Nanobody mutants against a Devosia FDX-ACB domain-containing protein

The target is an FDX-ACB domain-containing protein from Devosia.

Target sequence: MRDYVDTLSEELIARYKLHLETFMVDLWSSAGMIEFRVGFALRSEHKLHGFTLKVGAEEAITPAERRAVIDAVFLEIEDQLDEAISSNLLELN

Starting nanobody, numbered sequentially along the chain: QVQLQESGGGLVQAGGSLRLSCAVSGITTDRYLVYWYRQAPGKQRELVAIINSRNSPTYADSAKGRFTISRDNTKNTVYLQMDNLKPEDTAVYYCNAYYKGQHYWGQGTQVTVSS

Predicted complex (target, then binder):
Amino acid sequence: MRDYVDTLSEELIARYKLHLETFMVDLWSSAGMIEFRVGFALRSEHKLHGFTLKVGAEEAITPAERRAVIDAVFLEIEDQLDEAISSNLLELN
Amino acid sequence: QVQLQESGGGLVQAGGSLRLSCAVSGITTDRYLVYWYRQAPGKQRELVAIINSRNSPTYADSAKGRFTISRDNTKNTVYLQMDNLKPEDTAVYYCNAYYKGQHYWGQGTQVTVSS
């Protein structure tokens, strides 16, 4: 699970390299839940963005299911990044 | 509204091939995941394959080496090529799209593999 998250993080950092100052994803497990704690900062902002995504552990039993969950989490991260970038561009004019 | 429609199911002899299609409408970008699931009578639904927004596939162990998932973003259609079919592949096959935090299901298409 962690090594696939690292792979997608490296790809995301490369893809957003012109905009992205800082990016991190932490995994946290507790009974019944998997937490993805996401943080990023854009080069053009003074604001740190952060959010948590939670998935029931029963949704990630097989290796294929675990990869699917991580893919879905990274779609949400990309949406948050794109929204933050778009809001920044409108403000910069 | 997001809609998924499976097609391409049918009756085939063991060792044969089928190509399933999942037409996705109501999404104007390629930023979504597509899953293929199957459910045989009396069994739990099981994951078969996934294709992400960058055309990277992932397969369940039961599908590896025999099934190929692919995606044509110009047609908003996802395919499941199933080769060397076996009677245990008999099931209703469902596609599912994950888009903007939600899952959308098709109605399913029946695949029946006779010996």

All structures and effects on binding here are computed, and none has been measured.

The first mutant is Y35F in CDR1, which removes the hydroxyl from a tyrosine resting on target A68. When Y35F is modeled, the complex is destabilized, so the starting sequence remains the working design. The mutant has no reliable pose, and the contact with alanine does not explain why so small a change matters.

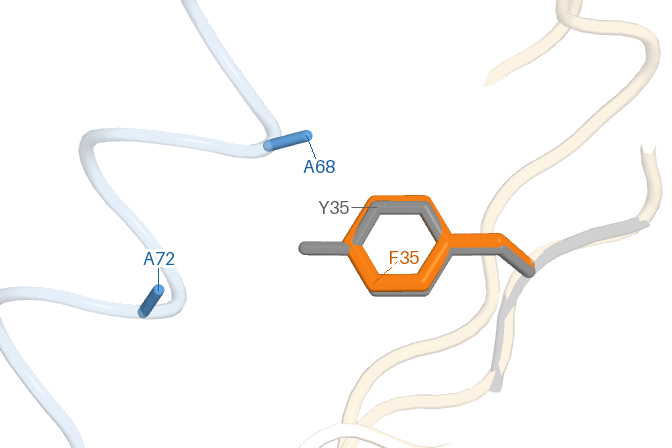
Y35F is overlaid on the earlier pose near target A68 and A72, with the old side chain gray, the new one orange and target residues blue. The close-ups each come from a single predicted structure, whose polar contacts are dashed; only those that persist from model to model count as bonds in the text.

Y98V shortens a CDR3 residue that lies against target A72 and L75. Its predicted binding outlook is negative, and Y98 stays. The mutant cannot be placed with confidence, but valine is probably too short to cover the nonpolar patch that the ring reaches.

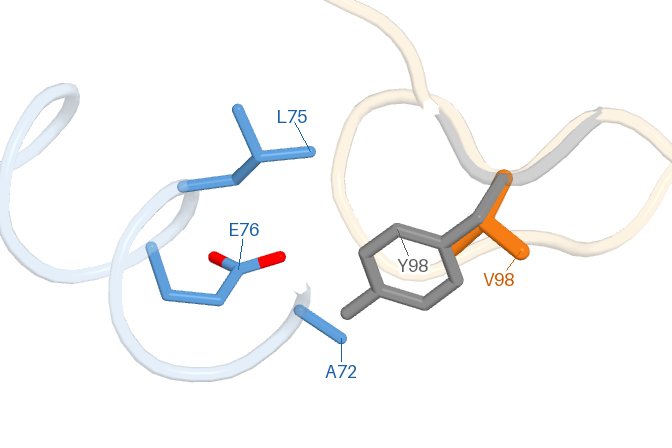
Y98V is overlaid on the earlier pose beside target A72, L75 and E76.

I50W puts tryptophan in place of a CDR2 isoleucine that contacts target A68. Relative to the working design, the predicted interaction is weaker, and the mutation is dropped. No dependable pose emerges. There may be too little room for an indole so close to the target helix.

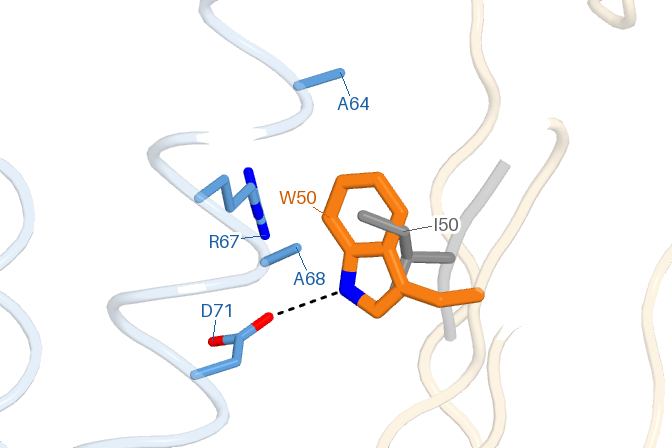
I50W is shown with target A64, R67, A68 and D71.

R31N+I50F replaces the same isoleucine along with a CDR1 arginine that forms salt bridges to target E78, D79 and D82. The pair is expected to weaken the complex and is not kept. Its contacts are uncertain. Lost charge pairing, crowding at binder position 50 or both could be responsible.

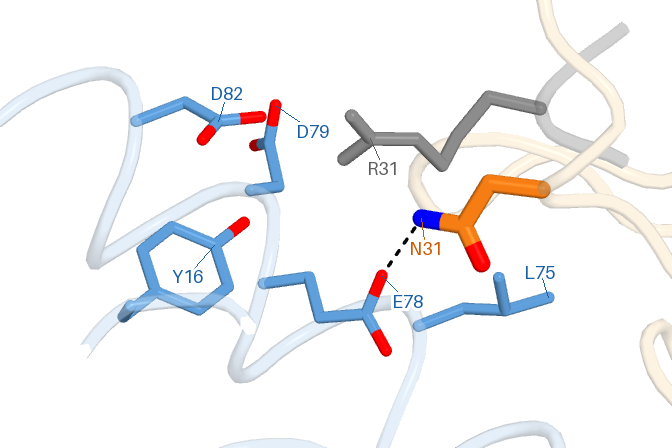
R31N is shown with target Y16, L75, E78, D79 and D82.

I50T swaps the isoleucine over target A68 for a smaller, more polar residue that is also beta-branched. The change seems to help predicted binding, and it enters the working design. T50 only grazes target A68 and D71, so added packing does not explain the gain. Together with the aromatic mutants, this suggests that the position prefers less bulk.

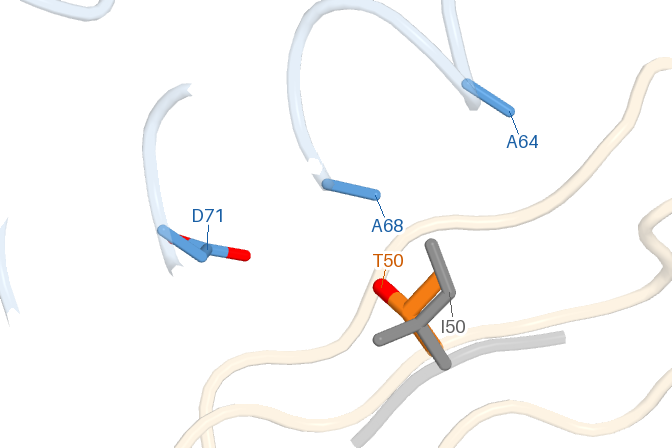
I50T is shown with target A64, A68 and D71.

L33H changes a CDR1 leucine nestled against target D71, A72 and L75. When it is modeled, the complex is strongly destabilized, and L33 stays. No trustworthy pose is found. A polar imidazole is probably a poor partner for the target's alanine and leucine.

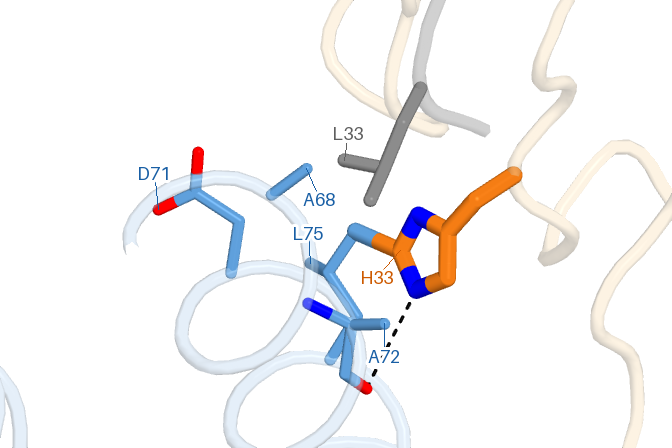
L33H is shown with target A68, D71, A72 and L75.

L33Y puts a larger ring in place of that leucine, again facing target D71, A72 and L75. The predicted outlook is strongly negative, and the mutant is discarded. Its placement is also unresolved. The two results suggest that this spot accommodates a compact aliphatic side chain better than a flat ring with a polar group.

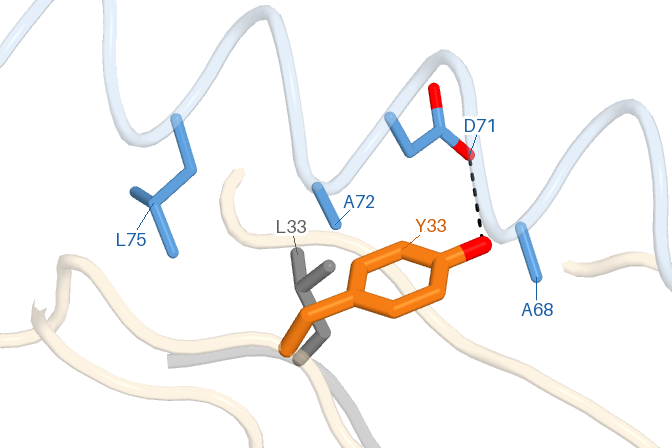
L33Y is shown with target A68, D71, A72 and L75.

R54Y replaces a CDR2 arginine that forms a salt bridge with target E78 but also presses against the like-charged target R15. Relative to the working design, the predicted interaction is much stronger, and R54Y is carried forward. Y54 lies against target L8, E11, L12 and R15 and hydrogen bonds to E78. Next to it, binder S53 gains backbone and side-chain hydrogen bonds to target R15. Tyrosine probably relieves the repulsion and covers nonpolar surface while keeping a polar link to the glutamate.

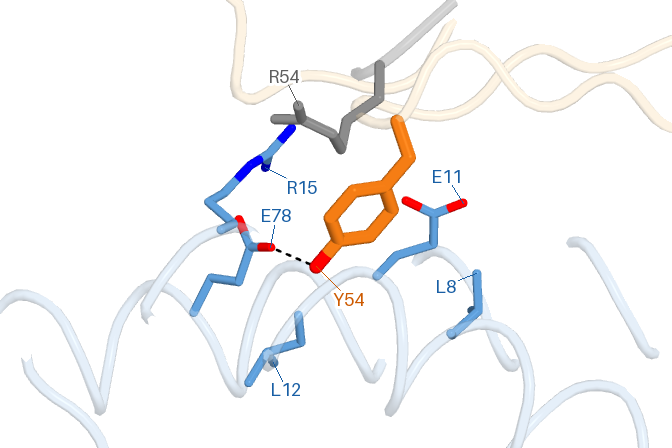
R54Y is shown with target L8, E11, L12, R15 and E78.

Y54D trades that ring, with its contacts to target L8, E11, L12, R15 and E78, for a short acid. The change seems to hurt predicted binding badly, so Y54 stays. No clear pose results. Aspartate could in principle pair with target R15, but it likely loses the leucine packing and is repelled by target E11 and E78.

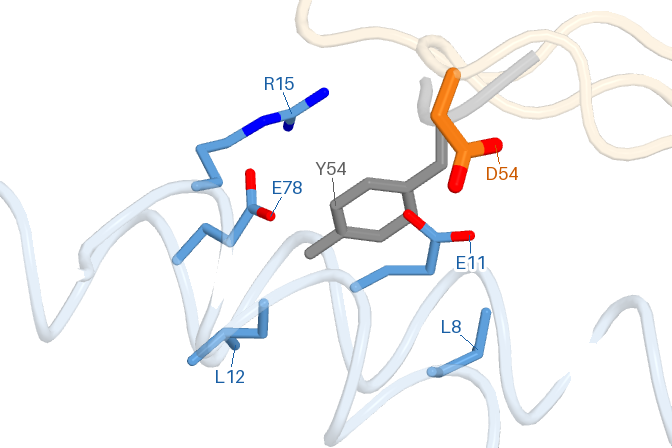
Y54D is overlaid on the earlier pose among target L8, E11, L12, R15 and E78.

Y54E puts a longer acid in place of the same tyrosine, on the same patch. The modeled complex is greatly destabilized, and the working design is unchanged. The contacts again cannot be assigned. Extra reach apparently does not make up for losing the ring and bringing negative charge near the target's glutamates.

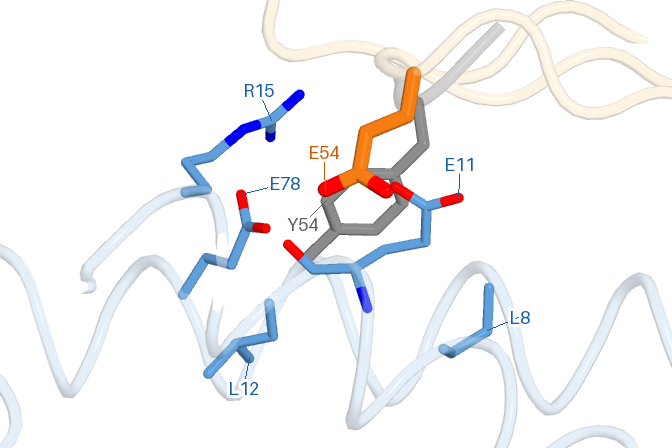
Y54E is overlaid on the earlier pose among target L8, E11, L12, R15 and E78.

S53I replaces the CDR2 serine that hydrogen bonds to target R15. Its predicted binding outlook is negative, and S53 is retained. I53 touches target L75 instead of bonding to R15. Binder R31 exchanges its hydrogen bond to target Y16 for a salt bridge to D79 and no longer sits close to R15, while binder N52 loses its hydrogen bond to target D71. The lost hydrogen bonds appear to outweigh the gains.

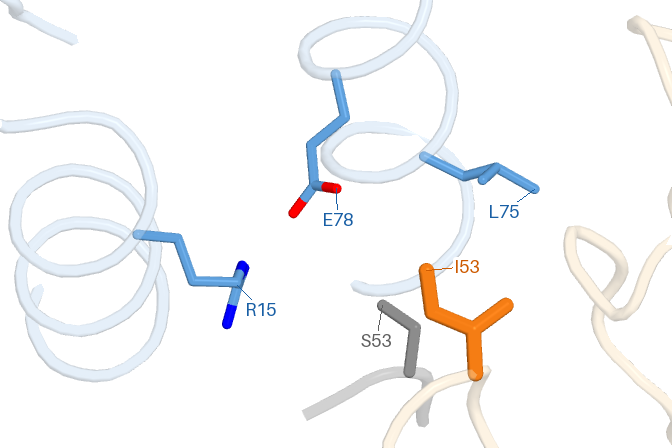
S53I is shown with target R15, L75 and E78.

Y35L+G101K changes the CDR1 tyrosine on target A68 and a CDR3 glycine that just brushes target E76. Relative to the working design, the predicted interaction is stronger, and both mutations are adopted. L35 makes only faint contact with target A68, while K101 lies along target E76 and forms a salt bridge with it. Binder K100 gains a salt bridge to target D79, and binder L33 loses its packing on target A72. Either reduced bulk or better charge pairing could account for the gain, and this mutant alone cannot separate them.

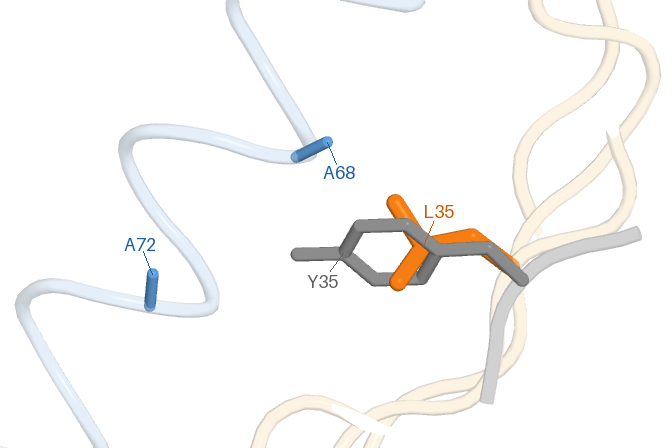
Y35L is shown with target A68 and A72.

K101G reverts the lysine paired with target E76 while leaving binder L35 in place. It is expected to leave the complex about as stable as before, and the working design keeps K101. The glycine makes no lasting contact with the target. The salt bridge therefore seems to add little, which points to Y35L as the main source of the previous gain.

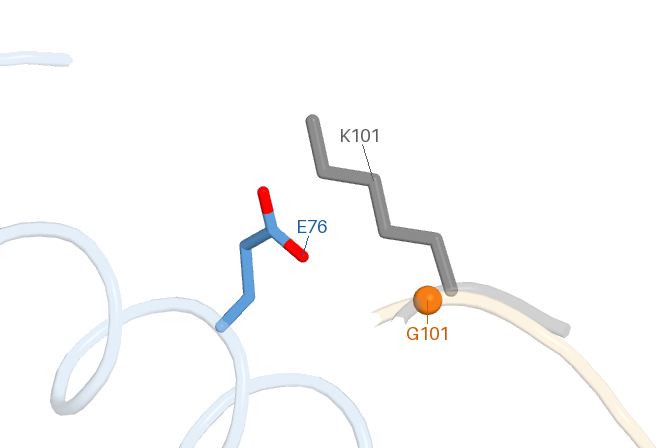
K101G is shown with target E76.

L33I+Y54R changes the leucine that now rests only on target D71, together with the tyrosine that spans target L8, E11, L12, R15 and E78. The combination seems to hurt predicted binding and is set aside. I33 contacts target D71, A72 and L75, and R54 pairs with target E78 but is back beside R15. Binder S53 loses its backbone hydrogen bond to target R15. Binder R31 gives up packing on target R15 and bonding to Y16, and gains a salt bridge to D79. Given the earlier R54Y result, the arginine is the likelier cause, though the effect of L33I alone is unknown.

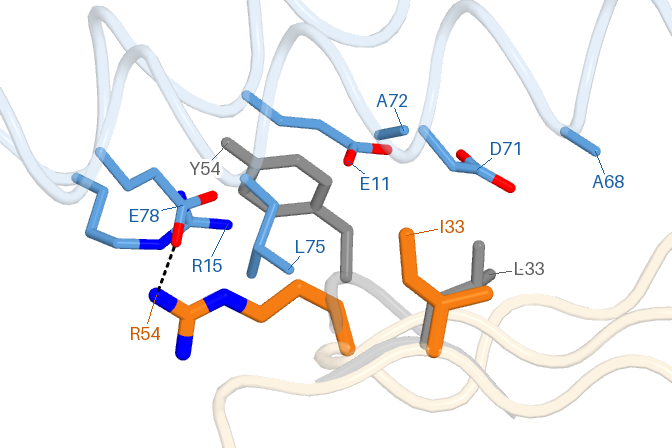
L33I+Y54R is shown with target E11, R15, A68, D71, A72, L75 and E78.

K100R alters the CDR3 lysine that forms a salt bridge with target D79. When it is modeled, the complex is essentially unaffected, and K100 stays. R100 only skims target D79. This salt bridge also appears dispensable, perhaps because a nearby positive charge is enough.

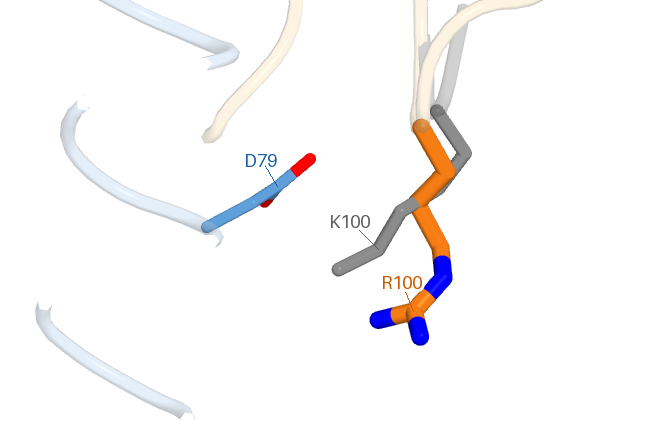
K100R is shown with target D79.

L35A+S56E changes residues with only light contacts, the CDR1 leucine near target A68 and a CDR2 serine near target E11. The predicted outlook is negative, and neither mutation is kept. A35 has no consistent target contact, and E56 brings its charge close to target E11, although binder L33 regains packing on target A72 and L75. Repulsion between the glutamates, a gap left by alanine or both may explain the loss.

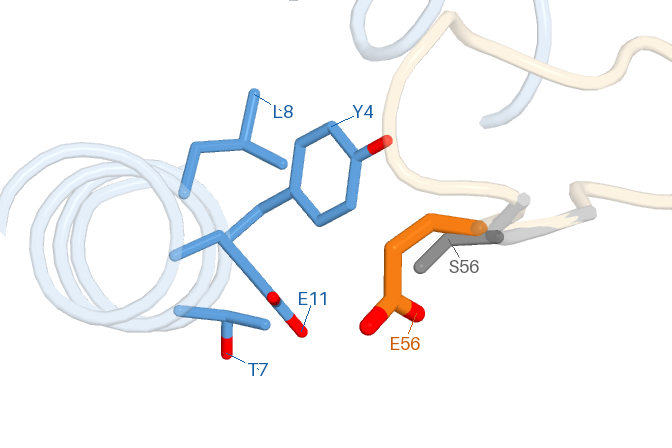
S56E is shown with target Y4, T7, L8 and E11.

The best design overall is Y35L+I50T+R54Y+G101K. It is predicted to bind far better than the starting nanobody, and its interface is modeled with confidence.

Final sequence: QVQLQESGGGLVQAGGSLRLSCAVSGITTDRYLVLWYRQAPGKQRELVATINSYNSPTYADSAKGRFTISRDNTKNTVYLQMDNLKPEDTAVYYCNAYYKKQHYWGQGTQVTVSS

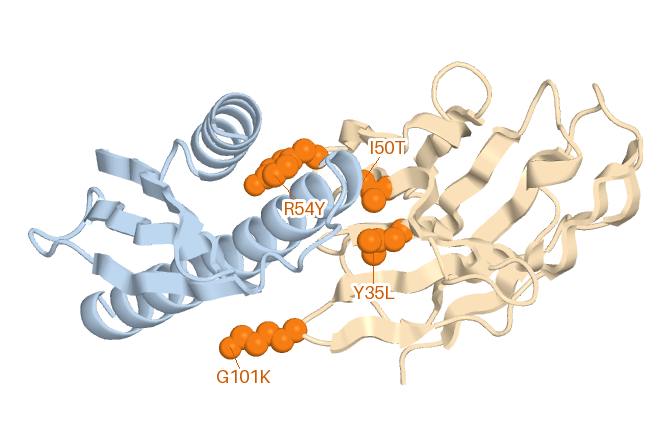
The whole final complex is shown with the target pale blue, the binder pale orange and the side chains that differ from the start as orange spheres.

Against this helical surface, the predictions most clearly favor tyrosine at binder position 54, where it covers target L8, E11, L12 and R15 and hydrogen bonds to E78. They also favor small polar neighbors, with binder S53 bonding to target R15 and binder N52 to target Y4 and D71. Along the target helix running from A64 to L75, they prefer leucine at binder position 33, tyrosine at 98 and modest side chains facing target A68, namely leucine at 35 and threonine at 50. Binder L47 and T58 add packing around target A64, but neither is varied.

Positive binder residues complement the target's acidic stretch, with R31 reaching target E78 and D82, although the salt bridges from binder K100 and K101 seem optional. The predictions argue against charge of either sign at binder position 54, rings at 33 or 50, phenylalanine at 35, isoleucine at 53 and valine at 98. With less certainty, they also discourage removing the charge at 31, shrinking 35 to alanine or placing an acid at 56.